Biochemist: An arginine stands out on one strand of the target, a bacterial DUF2188 domain-containing protein, with several side chains of an 89-residue minibinder gathered around it.

The target sequence is MKPLETEYKGWTIRVITRSTGRAWSALVEAWPPGKSGDKNAELVPYNTTSQNEKAAQEAGRMAAVRFIDAKTAGDEKPAKK

The binder starts as NNEEEEEEEEEAKKRRAEVYLKWLADEIEKEGIYTPEDLKMIMWILIDEAGFSEEEAERLAREVIDRIKEKGEPASKAVNWLIKIIRAQ

Predicted complex (target, then binder):
């Protein structure tokens, strides 16, 4: 078994899936650009199941994208100085 | 200091292995079943994150499954036994 790894905004996303025979669940991690996942991985909230492995991987990736967007929201320009 | 950084990275990998194992145990307990893929997942975690040889990882992973299947232990208890071995490494 091999985790899905992909990138979003320079963050690394890792999705580990498990089949129960009826459904697929996942564990989702993300870590900041240029940092080691060993020391810096953060668990992304994810508690749903999917019909197949690809669906679980995509749902987990999307959860991580939302997580990263929330973490980086403060990097947007201020409305005024 | 490379030696301190290497030790911190090794410890961090062991902690990631523990996170994965605890998650797996929770999943097994939620469903009330284990699968043959769980053996492979435990082995992958032990080899890639905790640094065990393939032979030792298989032995330990099979013991976890035997504790769950044959001895009727909760998956969380069997995984806690394995985590103690990882930490003693």

Structural biologist: That is the target's R18. Every structure and binding verdict here comes from computation, with no experiment behind it. Each round is compared with the template, the best design so far, and mutations carry forward only if they improve on it.

Biochemist: What happens with W to Y at position 23 and I to A at position 28?

Structural biologist: The pair scores below the template. In the binder's first helix, W23 lies against the target's I16, R18, A26 and L27. Tyrosine adds hydrogen bonds to the target's S25 and A26 backbone but loses I16, while position 28 only grazes R18 either way. The smaller ring may cover this surface less well, though neither mutation is isolated.

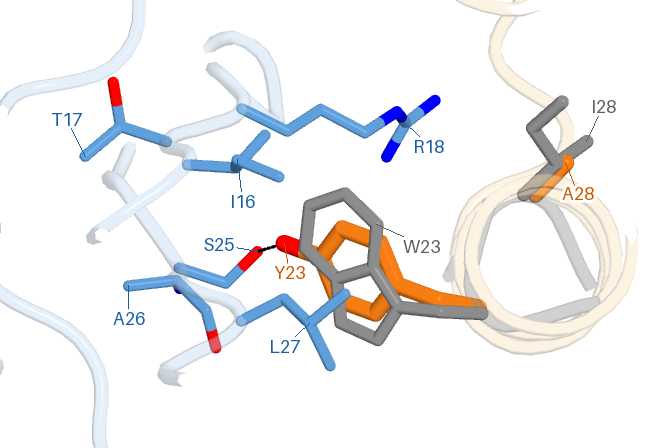
W to Y at position 23 and I to A at position 28 near target I16, R18 and L27, with old side chains gray, new ones orange and target residues blue. The close-ups each come from a single predicted structure, whose polar contacts are dashed; the text follows the consensus of the predictions, so the two can differ.

Biochemist: And E to M at position 31 with W to Y at position 44?

Structural biologist: That is expected to hurt. Methionine keeps contact with the target's T20 but gives up a salt bridge to its R22. In the binder's second helix, W44 covers the target's M1, P3 and I16, whereas tyrosine just brushes M1.

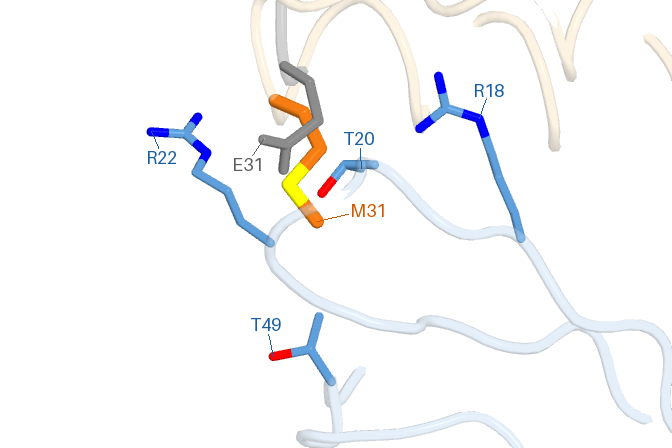
E to M at position 31, near target T20 and R22.

Biochemist: How about E to N at position 9 and D to E at position 38?

Structural biologist: They are predicted to be tolerated, with no gain. Position 9 is peripheral with either residue. Glutamate at binder position 38 preserves the salt bridge to the target's R18, although the binder's I33 loses its backbone hydrogen bond to that arginine.

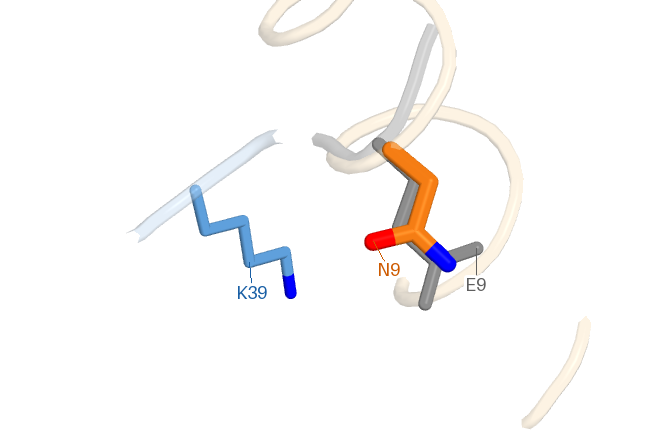
E to N at position 9, near target K39.

Biochemist: What does E to T at position 37 do?

Structural biologist: It scores about level with the template. The binder's E37 has no lasting partner, and threonine only skims the target's S19, so little seems at stake.

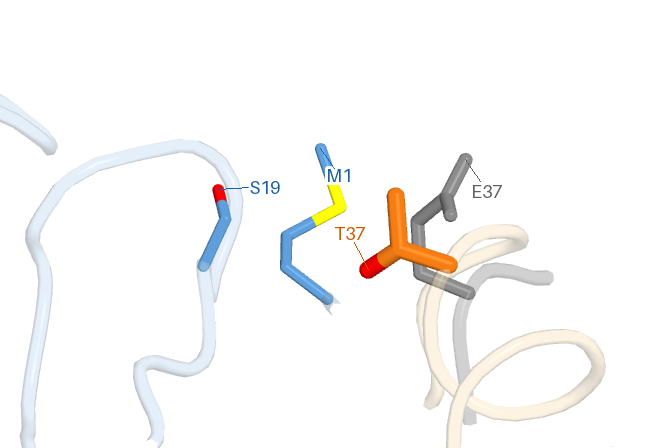
E to T at position 37, with target M1 and S19.

Biochemist: And E to T at position 31?

Structural biologist: This is superior by the score and becomes the template. Threonine still rests against the target's T20, without the salt bridge to R22. That bridge is evidently dispensable. A compact side chain may suit the spot, but the contacts alone don't explain the gain.

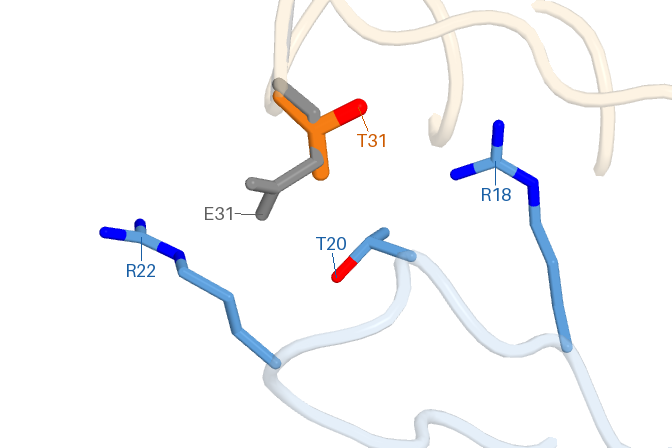
E to T at position 31, near target R18, T20 and R22.

Biochemist: What about Y to K at position 20?

Structural biologist: It is predicted to be severely damaging. The binder's Y20, in the first helix, lies on the target's I16, L27 and E29 and hydrogen bonds to R14 and E29. Lysine still reaches I16 and L27 and pairs with E29, but loses the R14 bond. A flexible chain probably cannot replace a rigid ring with a well-placed hydroxyl.

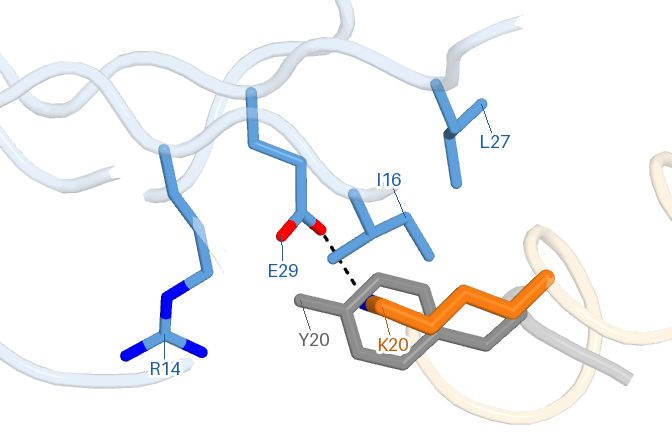
Y to K at position 20, among target R14, I16, L27 and E29.

Biochemist: Suppose we take W to F at position 23 and T to N at position 35?

Structural biologist: The result is inferior by the score. Asparagine in the binder's loop gains a hydrogen bond to the backbone of the target's S19. Phenylalanine, like tyrosine earlier, misses the target's I16, hinting again that the larger ring matters.

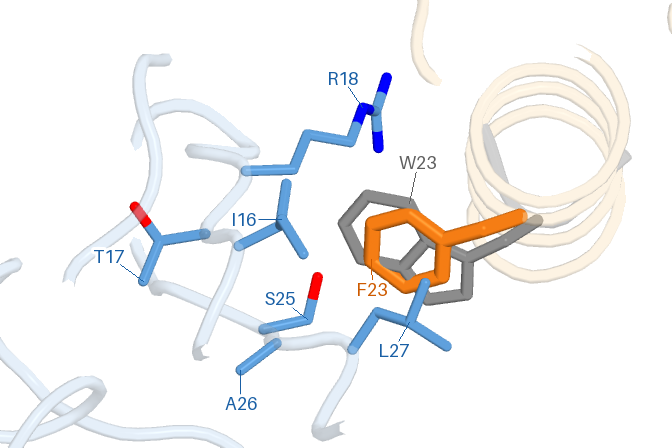
W to F at position 23, near target I16, R18, A26 and L27.

Biochemist: How do R to H at position 16 and T to W at position 31 fare?

Structural biologist: They score below the template. The binder's R16 forms salt bridges with the target's E29 and D38. Histidine keeps a hydrogen bond to E29 but loses D38. Tryptophan touches the target's T49 as well as T20, so the lost charge or the added bulk could be responsible.

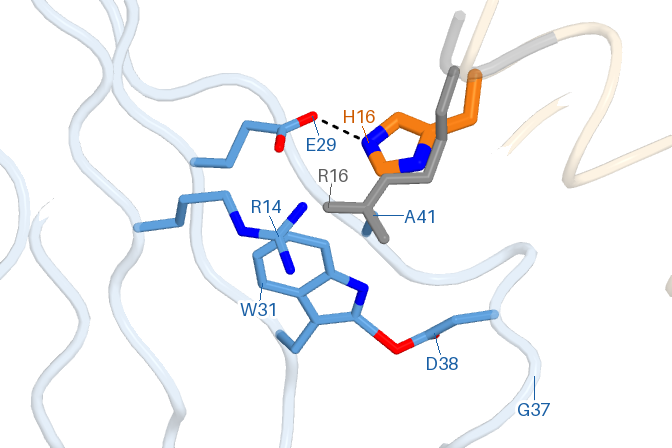
R to H at position 16, near target E29, W31 and D38.

Biochemist: And Y to Q at position 20 with M to N at position 41?

Structural biologist: Together they are expected to hurt badly. Glutamine retains the target's I16 and L27 but neither of tyrosine's hydrogen bonds. The binder's M41 lies against the target's I16 and R18, and asparagine trades both for M1. Both changes plausibly weaken the central packing.

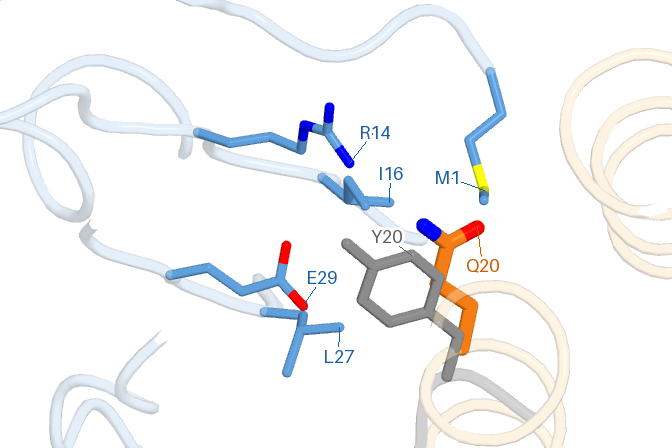
Y to Q at position 20, near target R14, I16, L27 and E29.

Biochemist: What of E to T at position 37 on the current template?

Structural biologist: Again the score is essentially unchanged. Threonine makes the same glancing contact with the target's S19, consistent with a position on the fringe.

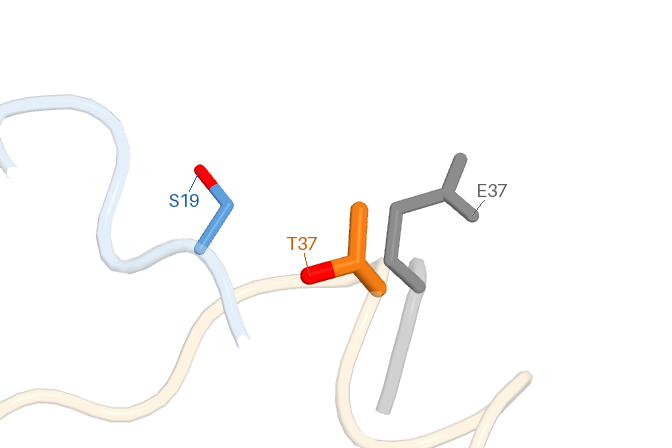
E to T at position 37, beside target S19.

Biochemist: What comes of A to E at position 12?

Structural biologist: It is predicted to be damaging. The binder's A12 sits against the target's helical D38 and K39. Glutamate adds a hydrogen bond to the K39 backbone, but the binder's R16 loses its links to the target's E29 and G37. A larger, acidic group beside that aspartate may unsettle its neighbors.

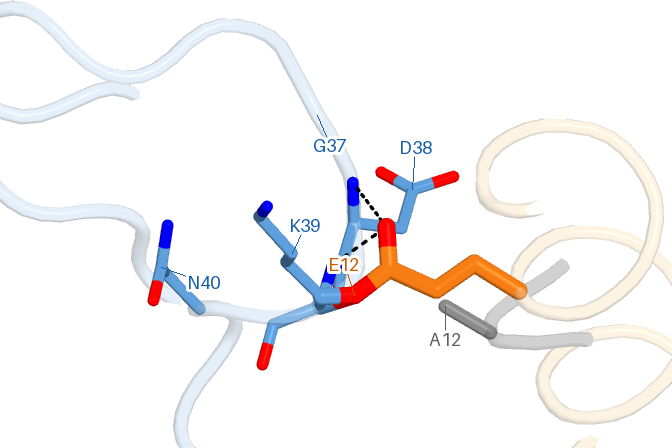
A to E at position 12, beside target D38 and K39.

Biochemist: How about R to F at position 16 and M to Q at position 41?

Structural biologist: That design scores far below the template. Phenylalanine lies against the target's R14, I16, E29 and D38 but cannot form salt bridges, and the binder's Y20 loses both hydrogen bonds. Glutamine also abandons methionine's contacts with the target's I16 and R18, so the blame can't be divided.

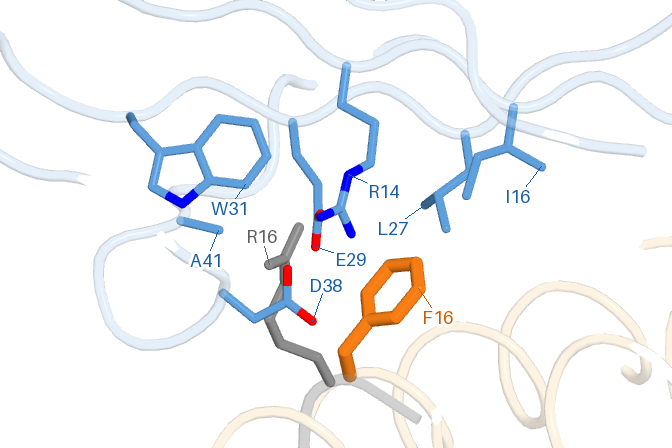
R to F at position 16, near target R14, I16, E29 and D38.

Biochemist: And D to N at position 38?

Structural biologist: By the score it is greatly inferior. The binder's D38, in the second helix, forms a salt bridge with the target's R18, which asparagine hardly reaches. The shapes are similar, and glutamate is tolerated, so negative charge appears to be what counts.

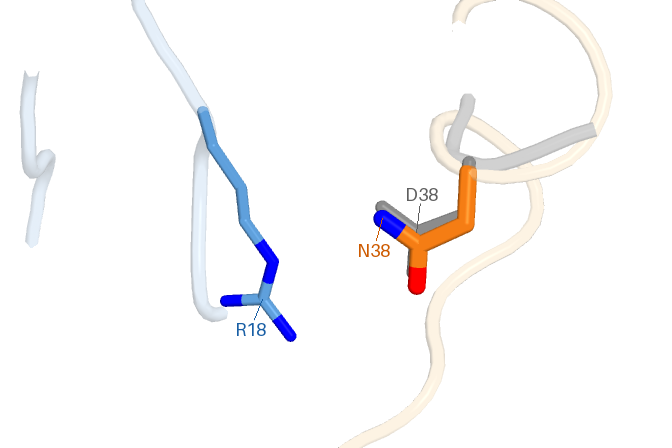
D to N at position 38, facing target R18.

Biochemist: What follows from E to Y at position 8 and E to A at position 27?

Structural biologist: The combination is predicted to be very damaging. The binder's E8 pairs with the target's K39, while tyrosine finds no stable partner. Alanine still touches the target's R18 but cannot make glutamate's hydrogen bond to S25. Either loss could matter.

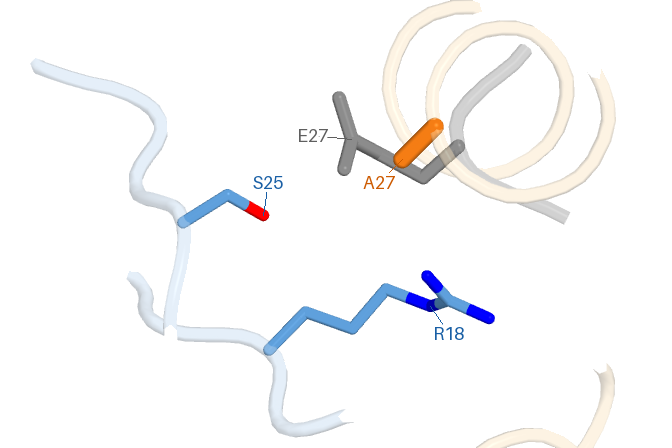
E to A at position 27, near target R18 and S25.

Biochemist: And D to M at position 38 with E to R at position 49?

Structural biologist: Expect those to hurt severely, going by the score. Methionine forfeits the salt bridge to the target's R18. The binder's E49 pairs with the target's R14 while sitting near the target's D38, and arginine merely swaps which one attracts and which repels. Losing the acid at binder position 38 could suffice, given the asparagine result.

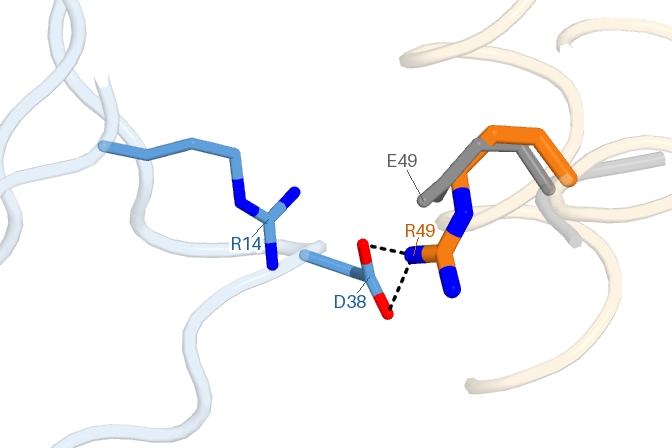
E to R at position 49, near target R14 and D38.

Biochemist: What about R to K at position 16?

Structural biologist: It is predicted to be tolerated, leaving the template as it is. Lysine keeps the salt bridge to the target's D38 while dropping E29 and G37. This suggests that a positive charge reaching the aspartate is enough.

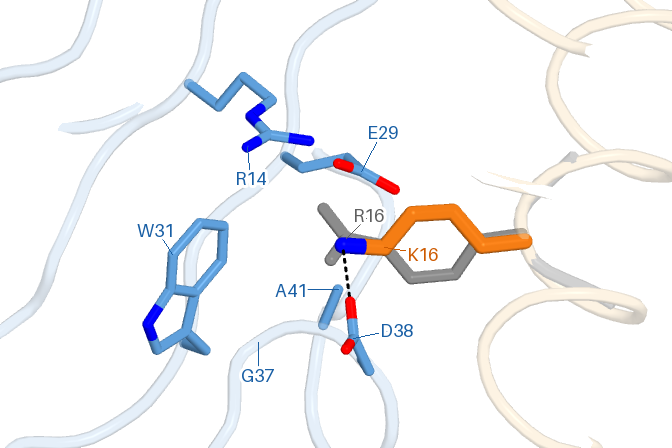
R to K at position 16, near target E29, G37 and D38.

Biochemist: How do A to Y at position 12 and L to H at position 24 compare?

Structural biologist: They score below the template. Tyrosine keeps the target's K39 but loses its D38, and histidine withdraws from the target's R18, where leucine rests. The binder's R16 is disturbed much as with glutamate at position 12, so crowding is plausible.

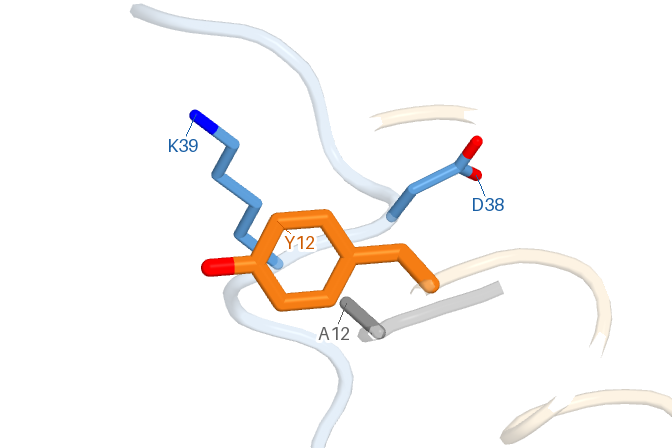
A to Y at position 12, beside target D38 and K39.

Biochemist: And W to D at position 44 with E to V at position 49?

Structural biologist: The pair is predicted to be advantageous and is carried forward. Aspartate gives up tryptophan's contacts with the target's P3 and I16, instead touching M1 and hydrogen bonding to its backbone. The binder's Y20 and I45 also close on M1. Valine removes both the salt bridge to the target's R14 and the like-charge approach to the target's D38. Either mutation may supply the gain.

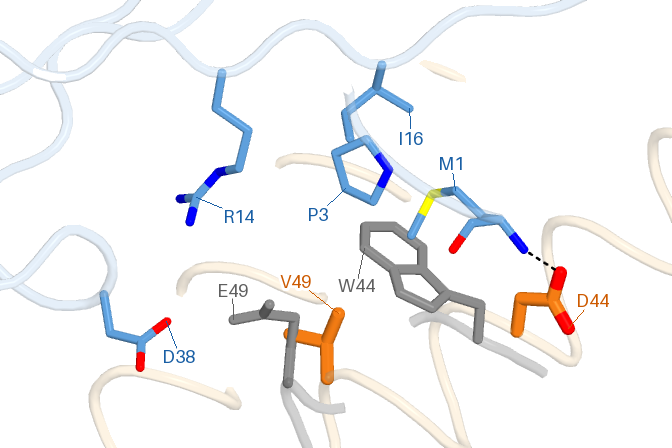
W to D at position 44 and E to V at position 49, with target M1, P3, R14, I16 and D38.

Biochemist: Which design comes out best overall?

Structural biologist: That one, carrying T31, D44 and V49. It scores far above the start, with a confidently predicted interface.

Its sequence is NNEEEEEEEEEAKKRRAEVYLKWLADEIEKTGIYTPEDLKMIMDILIDVAGFSEEEAERLAREVIDRIKEKGEPASKAVNWLIKIIRAQ

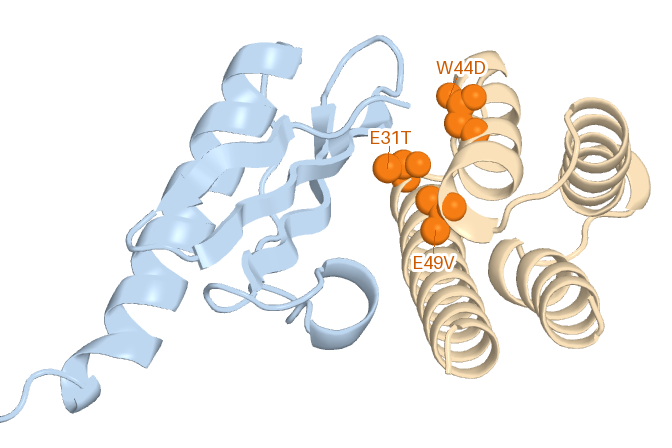
The final complex, with the target pale blue, the binder pale orange and side chains that differ from the start as orange spheres.

Biochemist: So what does this target want from a binder?

Structural biologist: The clearest predicted preferences are an acid at binder position 38 facing the target's R18, and tyrosine at position 20 spanning the target's R14, I16, L27 and E29. The predictions also favor a small residue at position 12, threonine at 31, and D44 with V49 near the target's M1. Arginine or lysine serves at position 16, opposite the target's D38.

The binder's W23, L24, M41, E8 and E27 look worth keeping, though that evidence comes only from paired mutations. Positions 9 and 37 seem forgiving. The predictions argue against neutralizing binder position 38, replacing the ring at 20 with a flexible chain, or enlarging 12, and an extra hydrogen bond is no guarantee of a better score.